The starting design is a 90-residue minibinder with three helices, set against TPR repeat-containing protein 07 from Orientia (the sequence may be just one domain of it).

Target: MQDKARLAEKHFYVGVSFLKLNKYQEAIENFDLAIKYKPNYSEAYVNKGFCLDSLGQQQAAIENFDLAIKYNPNYANAYDNKGFCLGKLGQL

Starting design: ESYPDLVSNAIQLKIQTKNLLKEIEKNIKKGNEKAIAYLKDFRRRLERSIRRMDEYEKKNPEETGELYKLKIFHDRLMRRIERLEKRLKQ

Co-folded model of the target and the binder:
Amino acid sequence: MQDKARLAEKHFYVGVSFLKLNKYQEAIENFDLAIKYKPNYSEAYVNKGFCLDSLGQQQAAIENFDLAIKYNPNYANAYDNKGFCLGKLGQL
Amino acid sequence: ESYPDLVSNAIQLKIQTKNLLKEIEKNIKKGNEKAIAYLKDFRRRLERSIRRMDEYEKKNPEETGELYKLKIFHDRLMRRIERLEKRLKQ
């Protein structure tokens, strides 16, 4: 339990480090590892969704924002990111 | 709120704002109410992000440059928003 939570957080940190470098695919790989160790890790889903959106994969991004909302319905950033991504799909 | 989540949210907002401003700046149309609404929303989101980083620094007074740099960037984006709003309202 504690070891899985620590591994999930470690990979989340590494994913954020790649995000800082605009290395979105490498960030996604680490957010996926974080999700592997903590399947309800809403922050990892939001960050993965952001990276997917940045790579132009808006529909896959929406799916990840929805998973983040499923596991934390009060996560404001997930709603904000989903709304912005949907606005782009509908063309502003 | 954990430090990596705070940082990642601030970075996401920075990137989203830069992209939004680029899109609006490509074709400035006076009275574009959709663009103005987005600018107001993102100014509010930037202000909130700065406040959350300020609150974190109060609880964790260790000297780090990371949040300070993010706040400087947020301030720059808020200034660009202000200038762009003026151009859209002229």

Binder helix 1 makes most of the contacts, running from target F12 and Y13, past V16 and N47, to F50 and F84. Along the way it hydrogen-bonds to target asparagines N47, N77 and N81. Helix 2 lies against target D80, F84 and L92, and helix 3 reaches target K20 through a salt bridge.

All structures and effects on binding here come from computation, not measurement. Each variant is built on, and compared with, the best design so far, called the baseline. Swaps always name binder residues.

## P4A and Q12I

In helix 1, binder P4 rests on target F12 and Y13, while Q12 lies against target F50 and hydrogen-bonds to N47, N77 and N81. Computed binding goes up, and both swaps enter the baseline.

A4 keeps the proline's contacts. I12 gives up the hydrogen bonds and fits against target L19, N47 and F50, while binder E23 and I24 gain contact with target L89 and L92. A snug nonpolar fit may outweigh polar bonds that cost water to form, though either swap could be responsible.

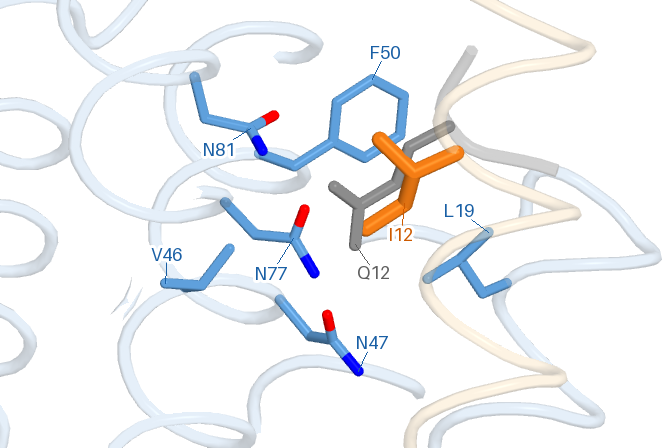
Q12I with target L19, N47, F50, N77 and N81, showing the old side chain in gray, the new in orange and the target's residues in blue. These views use one predicted model apiece and draw its polar contacts as dashes; the discussion ignores those that don't recur across predictions.

## I12L and K34N

Binder I12 sits against target L19, N47 and F50, and K34 in helix 2 leans on target L92. The calculation strongly disfavors this variant.

L12 retains only target F50, and N34 trades L92 for a hydrogen bond to the backbone of target Q91. Leucine branches farther from the backbone than isoleucine and may fit less well despite its equal size.

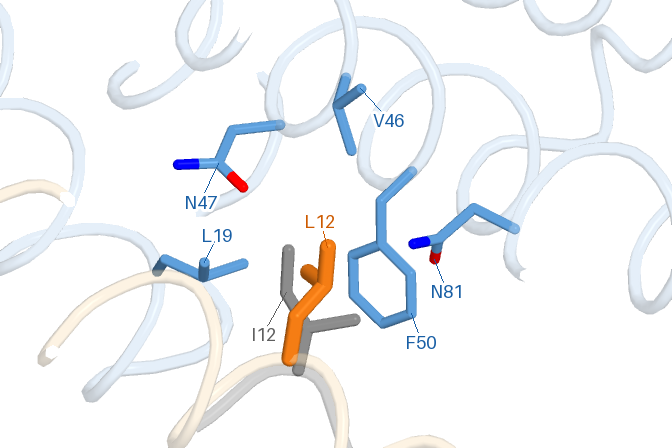
I12L beside target L19, N47 and F50.

## E23F and E66V

Binder E23 in helix 1 touches target L89, and E66 in helix 3 forms the salt bridge with target K20. The variant is expected to be a weaker binder.

F23 spreads over target L89, G90 and L92, and binder I28 also reaches L92, but V66 only grazes target K20. The added nonpolar contact may not repay the lost charge pair.

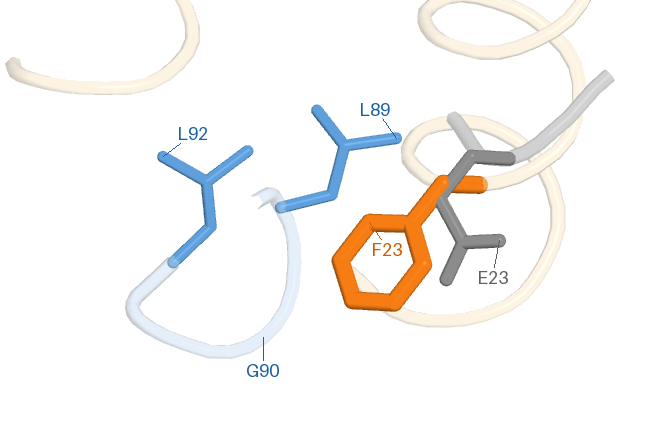
E23F with target L89, G90 and L92.

## A4K and R45A

Binder A4 meets target F12 and Y13, while R45 in helix 2 lies along target D80 and forms a salt bridge with it. Computed binding goes down sharply.

K4 keeps the same neighbors, but A45 hardly reaches target D80 or F84. Stripping away that side chain may leave a gap, or lysine may be a poor match for the aromatic patch.

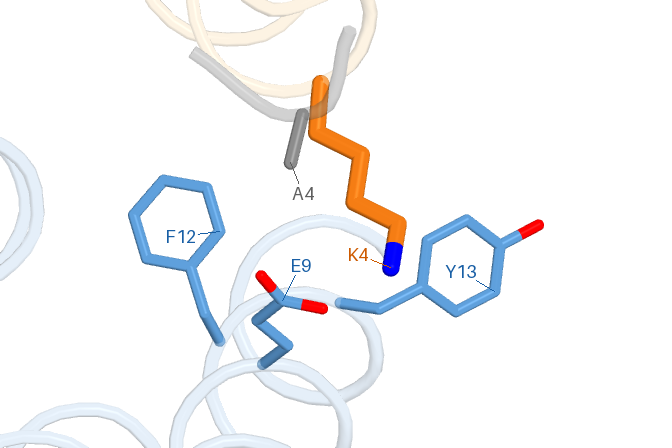
A4K next to target E9, F12 and Y13.

## V7S and E23Q

Both swaps are in helix 1, where binder V7 brushes target V16 and E23 rests on target L89. The result is expected to be a much weaker binder.

S7 has no lasting contact and Q23 only skims target L92, which binder I24 and K34 no longer hold. These small chemical changes seem to loosen the hold on the target's C-terminal end, though the contacts do not show how.

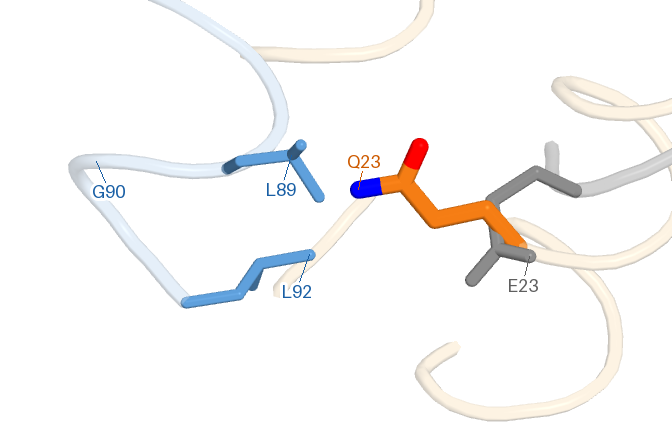
E23Q near target L89, G90 and L92.

## Q16L and Y38F

Binder Q16 in helix 1 lies against target F50 and F84 and hydrogen-bonds to N81. Y38 in helix 2 spans target F84 and L92. This pair is heavily disfavored by the calculation.

L16 keeps both rings but cannot bond to target N81, and F38 keeps only F84. Each swap removes a polar group, and target N81 may be left covered without a partner.

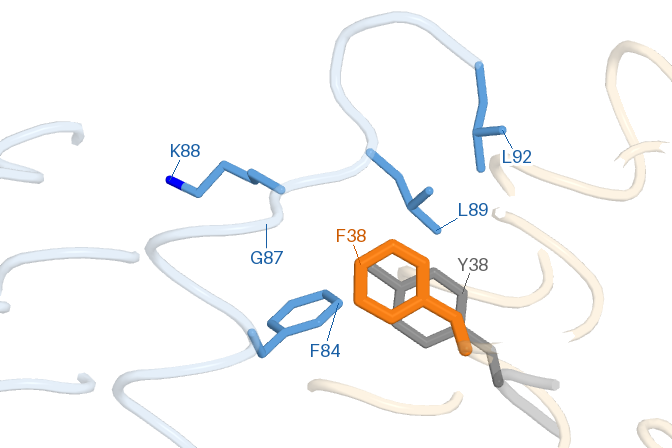
Y38F with target F84 and L92.

## R45Q and R48M

In helix 2, binder R45 and R48 each form a salt bridge with target D80, and R48 also hydrogen-bonds to target N77. Computed binding is essentially unchanged, and the baseline stays.

Q45 still lies against target D80, M48 has no stable contact, and binder N9 gains a hydrogen bond to target Y75. The salt bridges appear dispensable, perhaps because water competes for these charges. A long polar side chain at 45 may be enough.

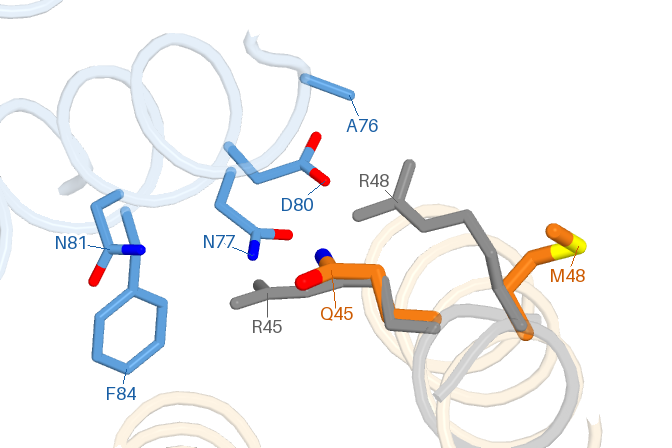
R45Q and R48M facing target N77, D80 and F84.

## S2R and S8L

Binder S2, in the N-terminal loop, has no regular target contact. S8 in helix 1 touches target V16 and hydrogen-bonds to N47. Computed binding goes down a long way.

R2 just reaches target E9 and Y13. L8 contacts target V16 and L19 but loses the hydrogen bond, and binder A4, A5's predecessor D5 and I12 lose target F12, E43 and L19, respectively. Leucine's bulk probably props the helix away from the surface.

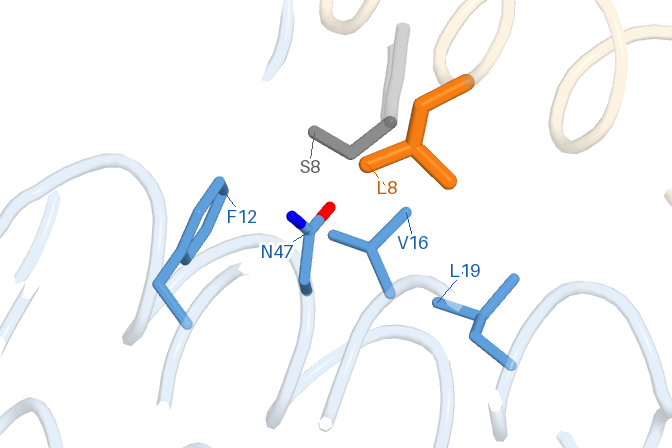
S8L among target F12, V16, L19 and N47.

## N32F and R45I

Binder N32, in a loop, lightly touches target L92, and R45 pairs with target D80. The calculation disfavors the variant by a wide margin.

The complex cannot be placed with confidence, so there are no reliable new contacts to explain the result. In general, isoleucine is a poor neighbor for an aspartate's charge.

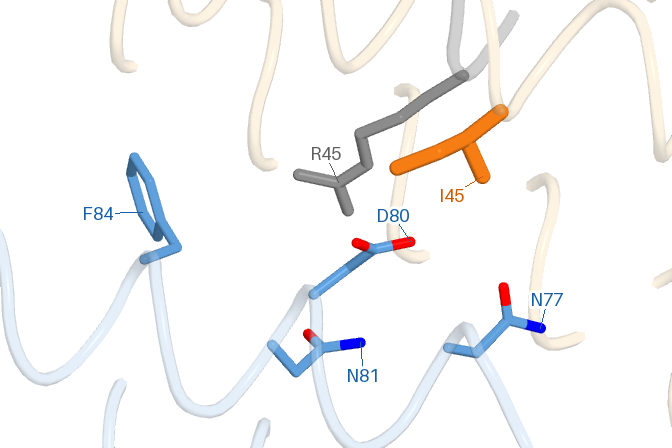
R45I with target N77, D80, N81 and F84.

## N9F and R45Y

Binder N9 in helix 1 hydrogen-bonds to target N77, and R45 has its salt bridge to target D80. A far weaker binder is expected.

F9 rests on target N77 without the bond, Y45 lies against D80, and binder K34 loses target L92. Bulky rings may suit this polar stretch of the target poorly.

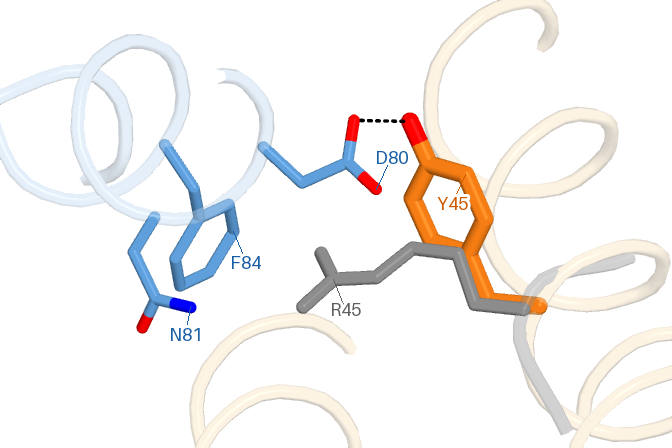
R45Y beside target D80, N81 and F84.

## Q16L and R45Y

Binder Q16 contacts target F50, F84 and N81, while R45 pairs with target D80. Computed binding goes down steeply.

L16 holds only target F50. Y45 takes over the hydrogen bond to target N81 and touches N77, D80 and F84. Binder R48 gains target A76, and E23 loses target L89. Bonding to N81 from helix 2 apparently does not substitute for the glutamine's fit.

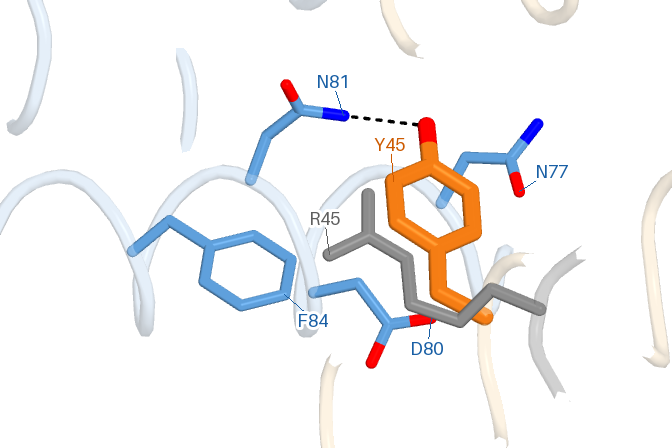
R45Y with target N77, D80, N81 and F84.

## K34R and A35I

In helix 2, binder K34 lies on target L92 and A35 only brushes it. The variant is strongly disfavored by the calculation.

R34 hydrogen-bonds to the backbone of target G87 instead, and I35 finds no lasting partner. Binder E23 and I24 lose target L89 and L92, although N9 gains a bond to target Y75. As with K34N, a backbone hydrogen bond seems a poor exchange for covering L92.

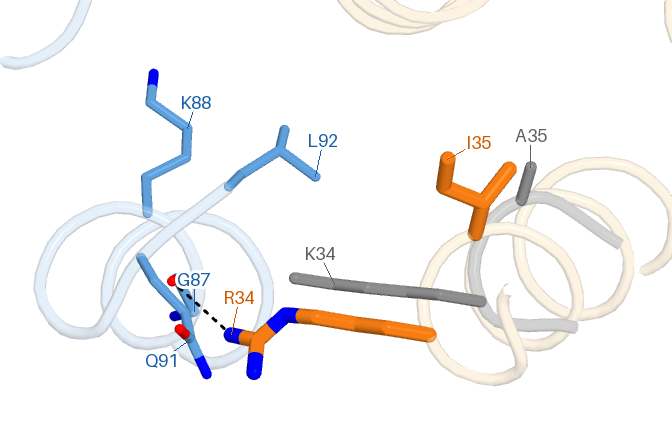
K34R and A35I near target G87, Q91 and L92.

## Y3S and I12L

Both swaps are in helix 1, where binder Y3 has no steady partner and I12 fits against target L19, N47 and F50. This variant is expected to bind much more weakly.

S3 also stays clear of the target. L12 touches target L19 and F50 but again misses N47, and binder A4, S8 and Q16 lose target F12, V16 and F84, respectively. The repeated result suggests that leucine unsettles the helix's fit.

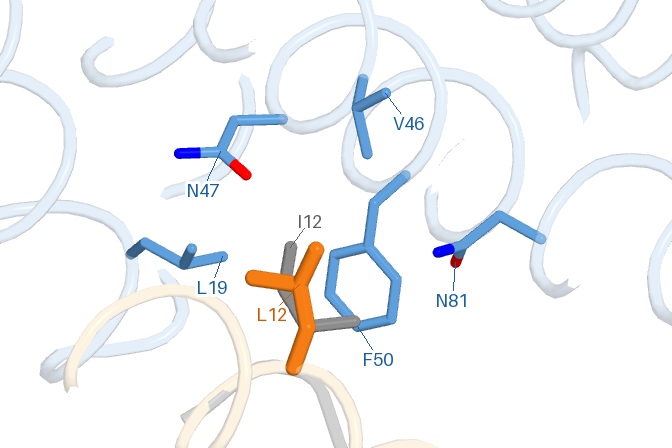
I12L with target L19, V46, N47 and F50.

## I15L and R52I

Binder I15 in helix 1 rests on target F50, and R52 in helix 2 grazes target N77. Computed binding goes down.

L15 keeps target F50, I52 makes no stable contact, and binder N9 gains a bond to target Y75. The contacts change too little to explain the result.

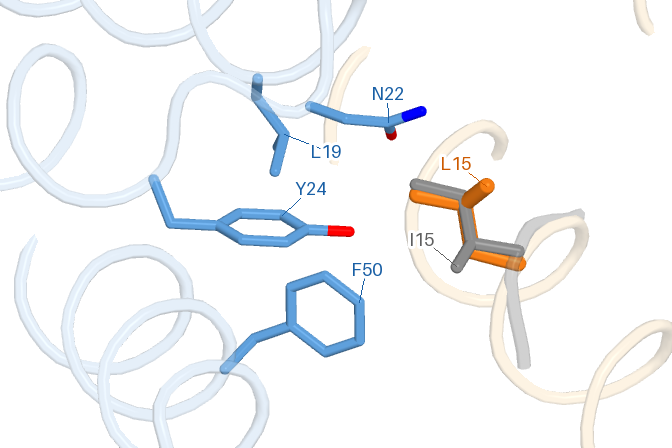
I15L beside target L19, Y24 and F50.

## Q16E and I24V

In helix 1, binder Q16 bonds to target N81 alongside F50 and F84, and I24 touches target L92. The calculation disfavors the pair.

E16 keeps the rings but loses the hydrogen bond, and the shorter V24 scarcely reaches target L92. Glutamate has nearly glutamine's shape, but it lacks the amide donor and probably pays a price for bringing charge into a nonpolar spot.

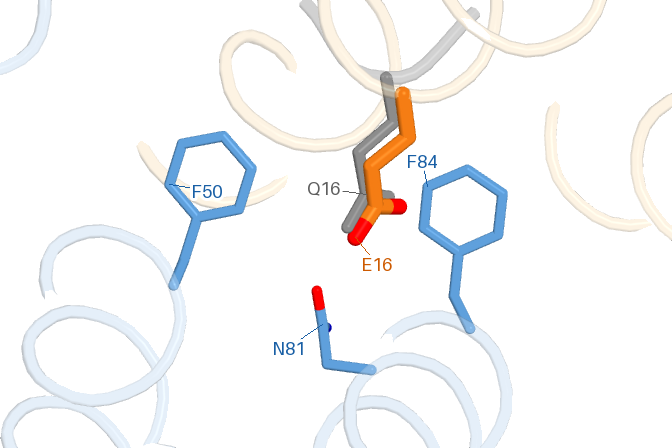
Q16E with target F50, N81 and F84.

## I11M and R52I

Binder I11 in helix 1 lies against target K20, and R52 lightly touches target N77. The outcome is a large drop in computed binding.

M11 reaches target L19 as well as K20, I52 has no regular contact, and binder I24 loses target L92. Flexible methionine may seat less firmly, but R52I, shared with another disfavored variant, could also contribute.

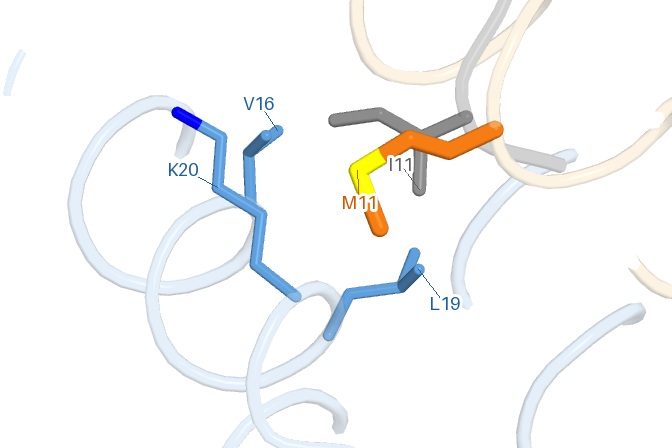
I11M near target V16, L19 and K20.

## E1M and S8A

Binder E1, at the N-terminus, has no lasting contact, while S8 touches target V16 and bonds to N47. The variant is expected to be a weaker binder.

M1 skims target N77, and binder R45 gains a bond to the backbone of target D80. A8 keeps target V16 but has no hydroxyl for N47. Together with S8L, this suggests the position needs both small size and a hydrogen bond.

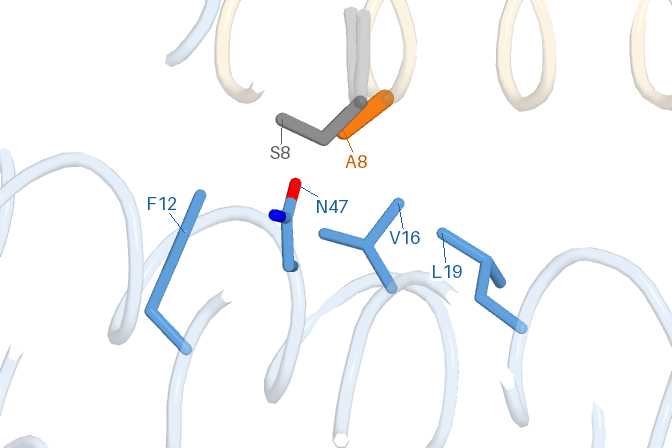
S8A with target F12, V16, L19 and N47.

## D5A and I15T

In helix 1, binder D5 hydrogen-bonds to target Y75 and presses against the similarly charged E43, while I15 rests on target F50. The calculation favors this variant, and both swaps join the baseline.

A5 nestles against target F12 and E43, and T15 keeps F50. Removing the repulsion between acids probably outweighs the lost hydrogen bond. Threonine keeps isoleucine's branching next to the backbone, which leucine lacks, but its own contribution cannot be separated.

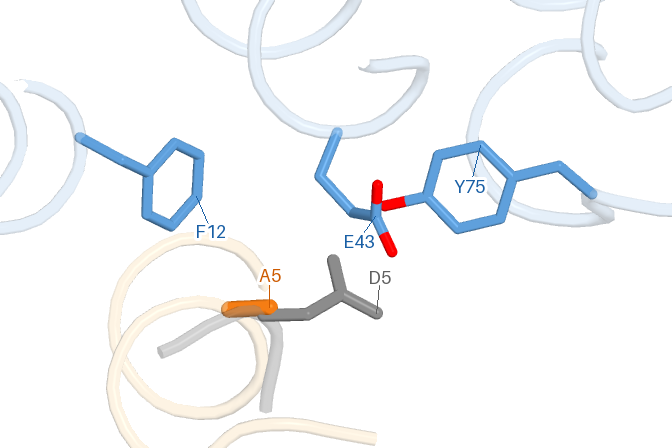
D5A beside target F12, E43 and Y75.

## I12V and Q16F

Binder I12 meets target L19, N47 and F50, and Q16 lies against F50 and F84 while bonding to N81. Computed binding goes down markedly.

V12 keeps only target F50. F16 touches target F50 and F65, giving up F84 and N81, while binder A4 and I11 gain target V16 and L19. Valine may underfill its site, and the new ring may shift the helix.

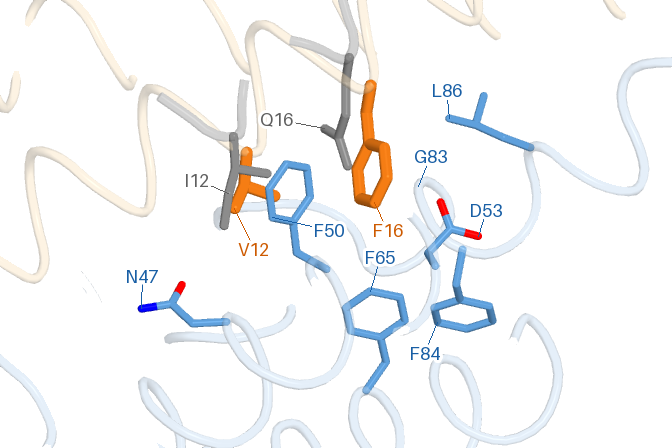
Q16F and I12V with target N47, F50, F65 and F84.

## What the target wants

The best design carries P4A, D5A, Q12I and I15T. It is expected to be a much stronger binder than the start, and its predicted interface is confident.

Final design: ESYAALVSNAIILKTQTKNLLKEIEKNIKKGNEKAIAYLKDFRRRLERSIRRMDEYEKKNPEETGELYKLKIFHDRLMRRIERLEKRLKQ

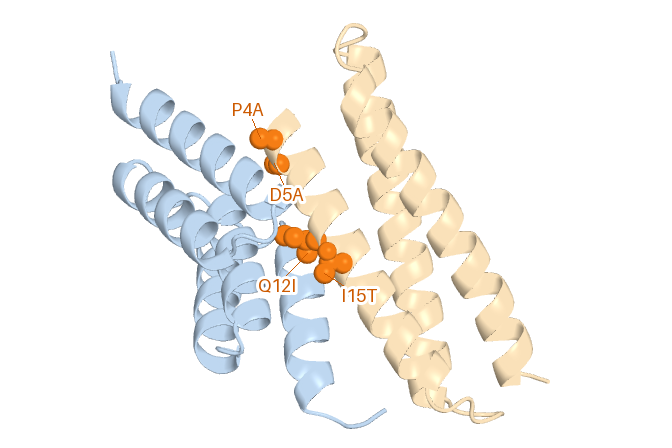
The whole final complex, with the target in pale blue, the binder in pale orange and side chains that differ from the start as orange spheres.

Because swaps come in pairs, preferences at single positions are inferences. The predictions favor a close-fitting helix 1, with isoleucine at binder position 12 against target L19, N47 and F50, glutamine at 16 bonding to target N81 beside F50 and F84, and serine at 8 bonding to target N47. They also favor alanines at binder 4 and 5 near target F12 and E43, and accept threonine at 15 on target F50.

Farther out, the calculation favors keeping binder I24, K34 and Y38 over target L92, along with N9 at target N77 and I11 and E66 at target K20. Binder position 45 appears to need a long, flexible polar side chain beside target D80, but not necessarily a charge.

The predictions argue against an acid next to target E43, bulk at binder position 8, leucine or valine at 12, loss of the amide at 16, and alanine, isoleucine or tyrosine at 45. Added nonpolar contact alone does not reliably raise computed binding.